Target, a DUF5655 domain-containing protein from Eubacteriales: MTDDELLFFDSMPQMLPIYEAFCQGLADRGLAFTAKVSRTQISLRNRYVFAAVSLPWRKVKGWPEEYLLVSLGLSYHKESPRVAVATEPYPNRWTHHILLTTSKEVDAELLDWTEEAYRFALIK

Starting nanobody (VHH): QVQLVESGGGLVQAGGSLRLSCAASGFDFDDLHMGWYRQAPGKQRELVAAILEEDDTYYADFVKGRFTISRGNAKNTVYLQMNSLSVEDTAVYYCATPEDFSDVEGPPRYWGQGTQVTVSS

Here is the predicted structure of the unmutated complex.
Amino acid sequence: MTDDELLFFDSMPQMLPIYEAFCQGLADRGLAFTAKVSRTQISLRNRYVFAAVSLPWRKVKGWPEEYLLVSLGLSYHKESPRVAVATEPYPNRWTHHILLTTSKEVDAELLDWTEEAYRFALIK
Amino acid sequence: QVQLVESGGGLVQAGGSLRLSCAASGFDFDDLHMGWYRQAPGKQRELVAAILEEDDTYYADFVKGRFTISRGNAKNTVYLQMNSLSVEDTAVYYCATPEDFSDVEGPPRYWGQGTQVTVSS
């Protein structure tokens, strides 16, 4: 965990354990990546960005006040009640947004989806 | 501060060509894509072309092979080569980019001031 990653969570430190669980889950699967902290997100990259995490930045109708947002890039529209929003900014480029409020939501399903995004980023 | 500066617009006869340039500065370039949009008088702003970090390109249907988007040697520069121009291409052309994955709505957050392209018959 870098100092920049820790600083990213200064405004909402209760979300840090969720991020730590997410990164550990990827590491446990042997998925090597680099994390880059920007003003608005932490992006996770292998050859290209495959996922990002972010904190609430604006109010969204129907969303909790506190969450970690996980964003995953896939070539298709993954349908699930866990996907709060999915957008297709370009053909065959789907971004899926998942809201996490507890560390136990970092489960095998989420990590499977993230691994899928990881593999897509390697070939895109 | 994030800045996008377009150049290369002007007056051209139908059938002619123009090359637009966009210089970007102040960006965090993680997963950066850049796009060209246009707005004709009385119409909504519309996507013309986009280039992604991995250099995949996308074109609106009305482009019909006439325009080419590319990156310059400076990496933070993007070009739009416009050939076989017609009067319907008359518009203000904007360069734009969304910030990151964190923008769940997907519309570009950052825009240039625009460069006028006028095609005369």
């Amino acid at each position: 965990m870098t100092d920049d990653e820790l600083l990213f969570f200064d405004s909402m430190p209760q979300m840090l354990p969720i991020y730590e669980a997410f990164c550990q889950g990827l590491a446990d699967r042997g998925l090597a990546f680099t994390a880059k902290v920007s003003r608005t997100q932490i992006s996770l990259r292998n050859r290209y960005v495959f996922a990002a995490v972010s904190l609430p930045w604006r109010k969204v109708k129907g969303w909790p006040e506190e969450y970690l947002l996980v964003s995953l890039g896939l070539s298709y529209h993954k349908e699930s009640p866990r996907v709060a929003v999915a957008t297709e900014p370009y053909p065959n480029r789907w971004t899926h947004h998942i809201l996490l409020t507890t560390s136990k939501e970092v489960d095998a399903e989420l990590l499977d989806w993230t691994e899928e995004a990881y593999r897509f980023a390697l070939i895109k | 501060q994030v800045q996008l500066v377009e150049s290369g617009g002007g007056l051209v006869q139908a059938g002619g060509s123009l090359r637009l340039s966009c210089a970007a500065s102040g960006f965090d370039f993680d997963d950066l894509h850049m796009g060209w949009y246009r707005q004709a008088p009385g119409k909504q702003r519309e996507l013309v072309a986009a280039i992604l970090e991995e250099d995949d390109t996308y074109y609106a249907d009305f482009v019909k092979g006439r325009f080419t988007i590319s990156r310059g040697n400076a990496k933070n520069t993007v070009y739009l080569q416009m050939n076989s121009l017609s009067v319907e291409d008359t518009a203000v052309y904007y360069c734009a980019t969304p910030e990151d994955f964190s923008d769940v709505e997907g519309p570009p957050r950052y825009w240039g001031q625009g460069t006028q392209v006028t095609v005369s018959s």

The site was a strand surface bordered by loops and basic side chains. In the starting model, Phe101 of the binder's CDR3 lay against target Val49, Ala51, Ala52, Ser71 and Thr95, while CDR2 covered target Tyr48 and Tyr90. Acidic binder residues paired with target Lys36, Arg39, Arg45, Arg58 and Arg93.

All structures and binding effects were computed and would need confirmation by experiment. Each trial was built on and compared with the best design so far, termed the reference. Numbering is sequential along each chain and follows no antibody scheme.

## Trial 1: S102D/R109M

Checked in silico, S102D/R109M looked about as good as the starting design, which remained the reference. Binder Ser102 had made a backbone hydrogen bond to target Gln41, whereas Asp102 bonded to target Thr87 and touched Thr95. Met109 removed a like-charge pairing with target Arg39 but gave up packing against Trp57. These gains and losses may have cancelled.

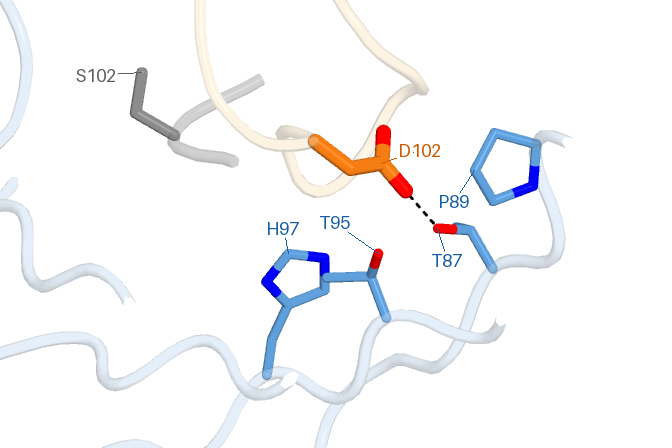
S102D near target Thr87, Thr95 and His97, with the old binder overlaid on the new pose (old side chain gray, new orange, target blue). Here and below, any dashes link polar atoms that lie close in one sampled model; a bond that most other predictions lack is treated as absent in the text.

## Trial 2: H33R/L52I

Predicted binding under H33R/L52I was greatly improved, and this variant became the reference. Binder His33 had only grazed target Tyr90, whereas Arg33 packed against it. Ile52 kept the leucine's contact with target Tyr90 but not with Arg93. Binder Asp30 and Asp56 gained salt bridges to target Lys36 and Lys124, respectively. Arginine can lie favorably against an aromatic ring, although neither substitution was tested alone.

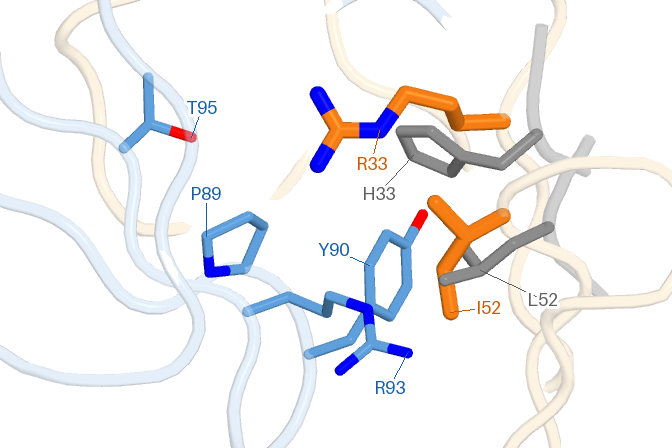
H33R/L52I beside target Pro89, Tyr90, Arg93 and Thr95.

## Trial 3: R33M

Variant R33M had far lower predicted affinity than the reference. Methionine retained the contact with target Tyr90 and added Pro89, so lost packing did not explain the result. The charge or flat guanidinium group of binder Arg33 probably supplied something that a nonpolar chain could not.

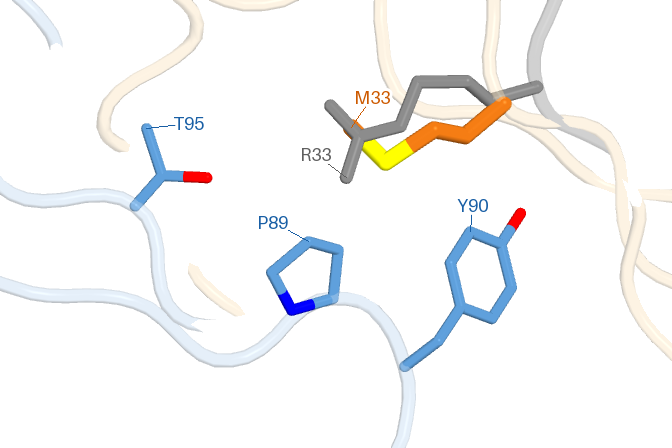
R33M beside target Pro89, Tyr90 and Thr95.

## Trial 4: D28N/R33G

In silico, D28N/R33G looked like a large downgrade. In the reference, binder Asp28 paired with target Lys36, and binder Arg33 lay against target Tyr90. The variant could not be placed reliably, leaving its contacts unknown. Losing Arg33 was a plausible cause given trial 3, but neutralizing Asp28 may also have contributed.

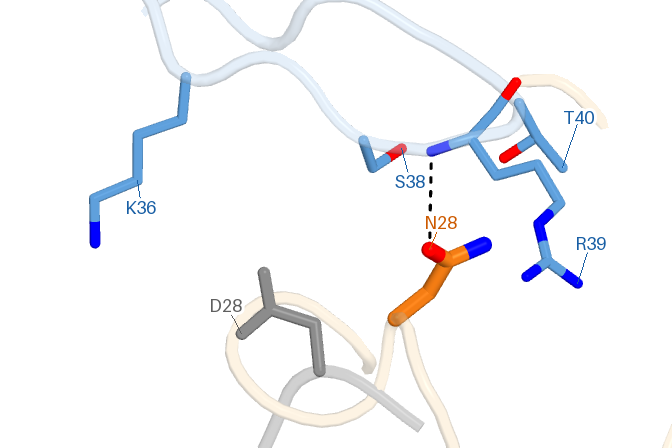
D28N with target Lys36, Ser38, Arg39 and Thr40.

## Trial 5: F101G/D103Q

Modelled binding under F101G/D103Q was severely impaired. Binder Phe101 had covered target Val49 through Ala52, Ser71, Leu72 and Thr95, whereas glycine hardly reached the target. The pose shifted, and binder Gln103, replacing a marginally engaged aspartate, contacted target Leu55, Trp57 and His97. These additions apparently could not make up for uncovering a largely nonpolar patch.

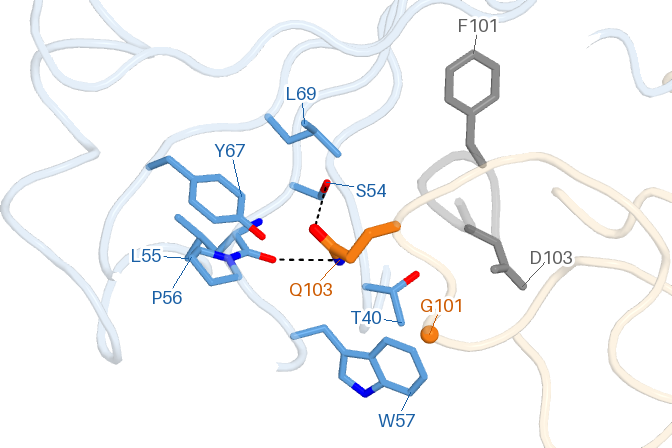
F101G/D103Q near target Thr40, Leu55 and Trp57, with the old binder overlaid on the new pose.

## Trial 6: E99Y

Variant E99Y had lower computed affinity than the reference. Binder Glu99 had formed a salt bridge with target Arg39; tyrosine instead hydrogen-bonded to that arginine and rested against target Thr40. A neutral partner seemed to suit this basic edge less well than a carboxylate.

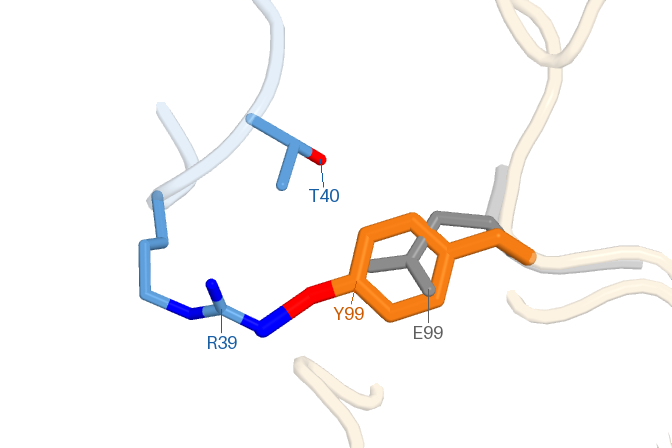
E99Y beside target Arg39 and Thr40.

## Trial 7: G35W/E53K

Assessed computationally, G35W/E53K appeared to be a much poorer binder. Binder Gly35 had been just within reach of target Tyr90, while binder Glu53 touched target Tyr48 and bonded to the Val49 backbone. No dependable pose emerged for the variant. Tryptophan may have crowded its surroundings, or lysine may have been repelled by the basic target surface.

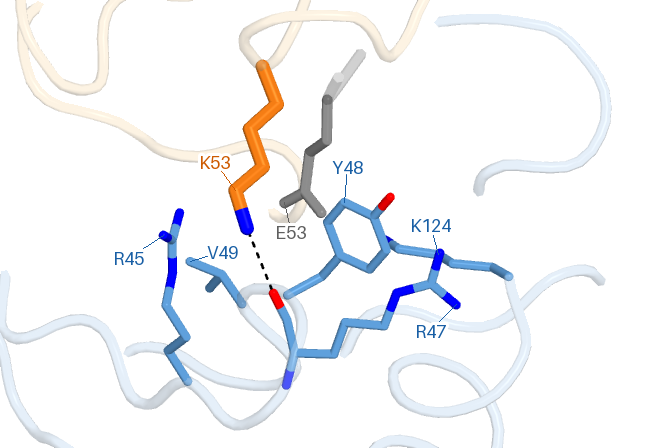
E53K with target Arg45, Tyr48, Val49 and Lys124.

## Trial 8: V104I

Predicted binding under V104I was improved, and the substitution joined H33R/L52I in the reference. Binder Val104 had packed against target His97; isoleucine kept this contact and also reached target Trp63, suggesting that one extra carbon filled nonpolar space. Elsewhere, binder Leu47, Glu53 and Asp55 gained contacts with target Tyr90, Val49 and Tyr48, respectively.

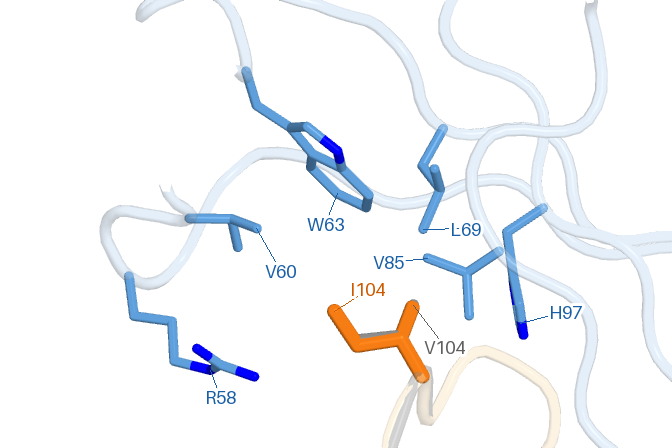
V104I among target Val60, Trp63, Leu69, Val85 and His97.

## Trial 9: F101W/E105I

Variant F101W/E105I had much lower predicted affinity than the new reference. Relative to phenylalanine, binder Trp101 gained target Gly73 but lost Ala52, Ser71 and Thr95. Binder Ile105 still touched target Arg58, without the salt bridge that glutamate had made. Poorer ring fit, the missing charge or both could have been responsible.

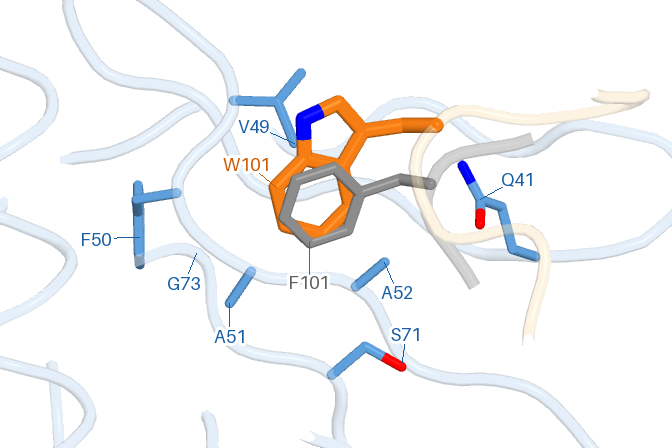
F101W among target Val49, Phe50, Ala51, Ser71 and Gly73.

## Trial 10: E53W/D100L

Checked in silico, E53W/D100L looked like a major step down. Binder Glu53 had paired with target Arg45 and bonded to the Val49 backbone, whereas tryptophan only packed against target Gln41, Val49 and Ala52. Binder Leu100 lost the aspartate's contacts with target Thr40 and Gln41. The pose moved and neighboring salt bridges rearranged, suggesting that hydrophobic bulk was a poor replacement for these polar anchors.

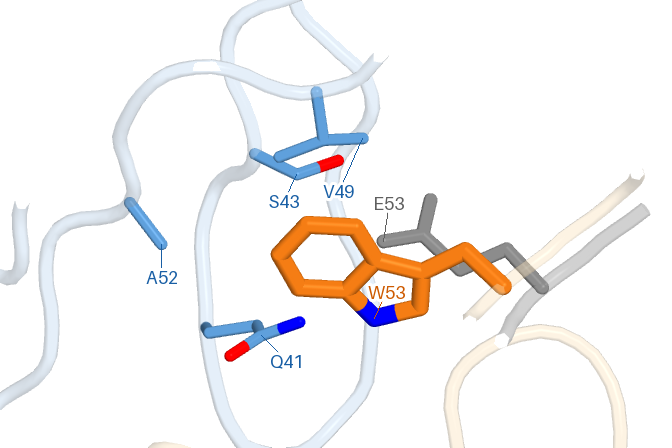
E53W near target Gln41, Val49 and Ala52, with the old binder overlaid on the new pose.

## Trial 11: Y58I/E99V

Computed binding under Y58I/E99V was impaired. Binder Ile58 kept the tyrosine's contact with target Pro91 and added Tyr90 and Arg93. Binder Glu99 only brushed target Thr40 in this reference, and valine made no lasting contact. The contacts did not account for the decline, although the same negative charge was removed as in trial 6.

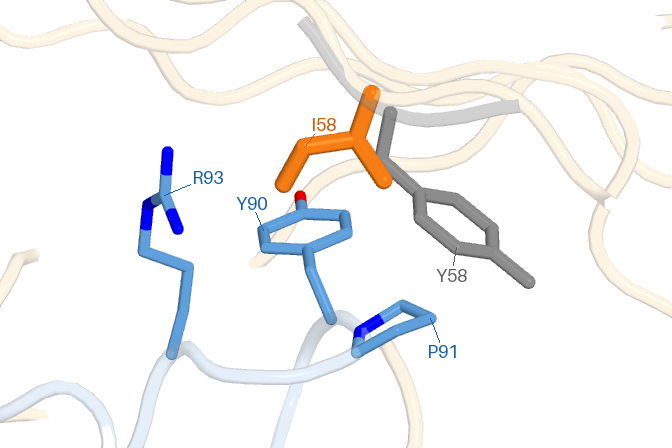
Y58I beside target Tyr90, Pro91 and Arg93.

## Trial 12: G35D/I104L

Variant G35D/I104L had far lower modelled affinity than the reference. Binder Asp35 hydrogen-bonded to target Tyr90, which glycine had scarcely reached, and binder Leu104 added target Leu69 to the existing Trp63 and His97 contacts. However, binder Leu47 lost target Pro91, and binder Phe101 lost target Phe50. The cost may have come from partly burying a carboxylate or from altered branching at position 104.

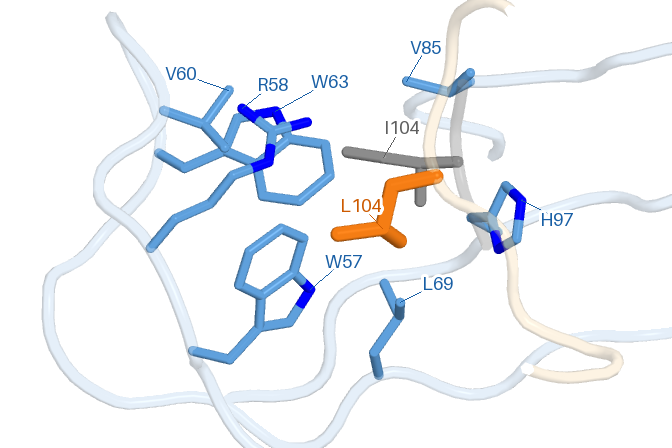
I104L among target Trp63, Leu69, Val85 and His97.

## Trial 13: D31A

In silico, D31A appeared to be a large downgrade. Binder Asp31 had formed a salt bridge with target Arg45, and alanine made no persistent contact. Because this substitution was made alone, it pointed to that charge pair as an important part of the modelled interface.

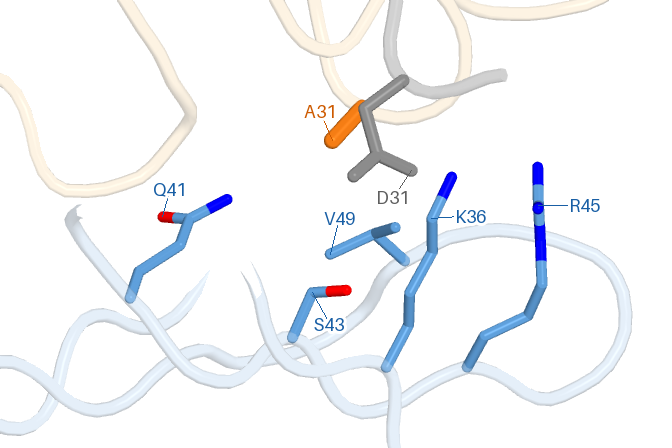
D31A with target Lys36, Ser43 and Arg45.

## Trial 14: D28I/I104W

Predicted binding under D28I/I104W was strongly impaired. Binder Ile28 exchanged a salt bridge to target Lys36 for packing against Arg39. Binder Trp104 kept target His97 but touched Leu69 instead of Trp63. The pose shifted, and binder Asp100 lost its hold on target Thr40 and Gln41. An oversized ring or the missing charge pair could have displaced the binder.

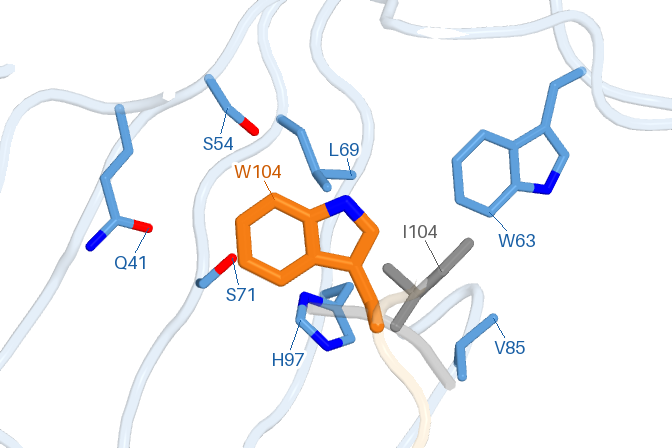
I104W among target Trp63, Leu69, Ser71 and His97.

## Trial 15: F101V/I104N

Variant F101V/I104N had far lower expected affinity than the reference. Binder Phe101 had covered the patch around target Ala51, and binder Ile104 had met target Trp63 and His97. The variant's placement was too uncertain to assign contacts. Shrinking one hydrophobic side chain and making the other polar probably removed much of the CDR3 packing.

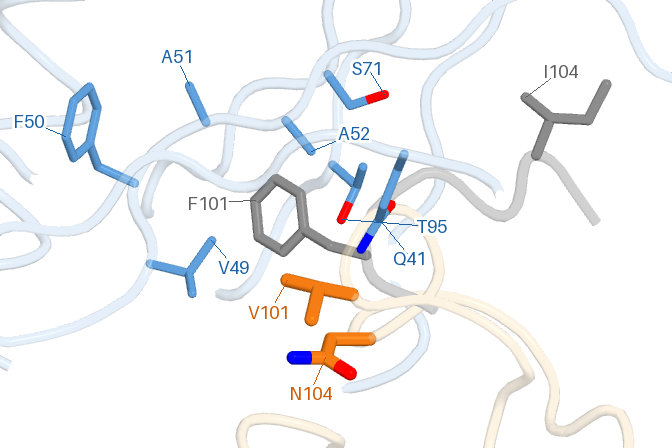
F101V/I104N with target Val49, Ala51, Ser71 and Thr95.

## Trial 16: A96G

Assessed computationally, A96G looked like a downgrade. Binder Ala96 had only skimmed target Tyr90, and glycine made no stable contact. Binder Asp31 nevertheless lost its salt bridge to target Arg45, and binder Leu47 and Glu53 lost some packing. The effect was probably indirect, perhaps through greater flexibility at the base of CDR3.

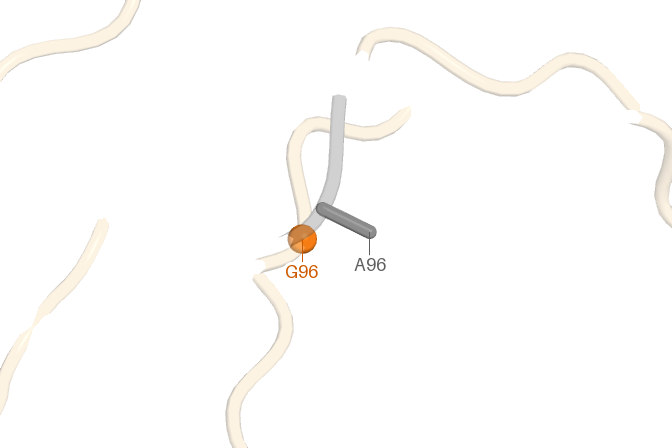
A96G, with no target residue close enough to be drawn.

## Best design and predicted preferences

The best variant carried H33R/L52I/V104I. It was predicted to bind far better than the starting design, and its interface was modelled with moderate confidence.

Final sequence: QVQLVESGGGLVQAGGSLRLSCAASGFDFDDLRMGWYRQAPGKQRELVAAIIEEDDTYYADFVKGRFTISRGNAKNTVYLQMNSLSVEDTAVYYCATPEDFSDIEGPPRYWGQGTQVTVSS

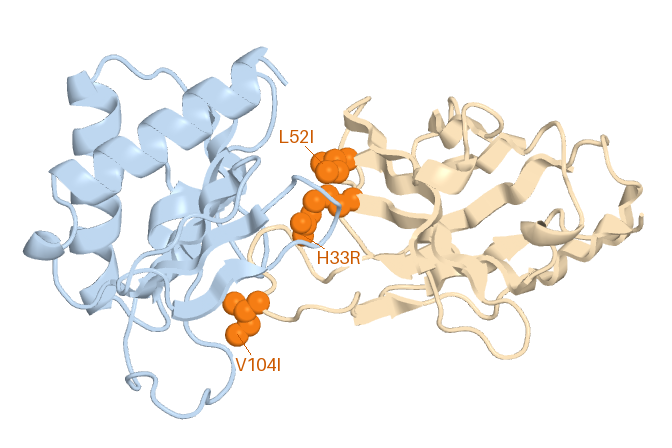
The final complex, with the target pale blue, the binder pale orange and the H33R/L52I/V104I side chains as orange spheres.

The predictions favored closely fitted hydrophobic residues in CDR3: binder Phe101 on the patch around target Ala51, and binder Ile104 against target Trp63 and His97. Isoleucine outperformed valine directly. Every other replacement at either position fared poorly, though always alongside a second substitution. Near target Tyr90, binder Arg33 with Ile52 was preferred. Methionine could not stand in for that arginine, even though Arg33 was not among the final model's steady contacts.

Around this core, the predictions favored acidic binder residues facing the basic rim. The clearest case was Asp31 opposite target Arg45, followed by Glu99. The best model also paired binder Asp28 and Asp30 with target Lys36, binder Glu53 with target Arg45, binder Asp56 with target Arg93 and Lys124, and binder Glu105 with target Arg58.

The computed results argued against stripping the rim of its acidic partners, resizing binder Phe101 or placing glycine at position 96. On the evidence of paired substitutions, they also disfavored bulk or charge at binder Gly35. Added contacts alone were a poor guide, and matching shape and charge appeared to matter more.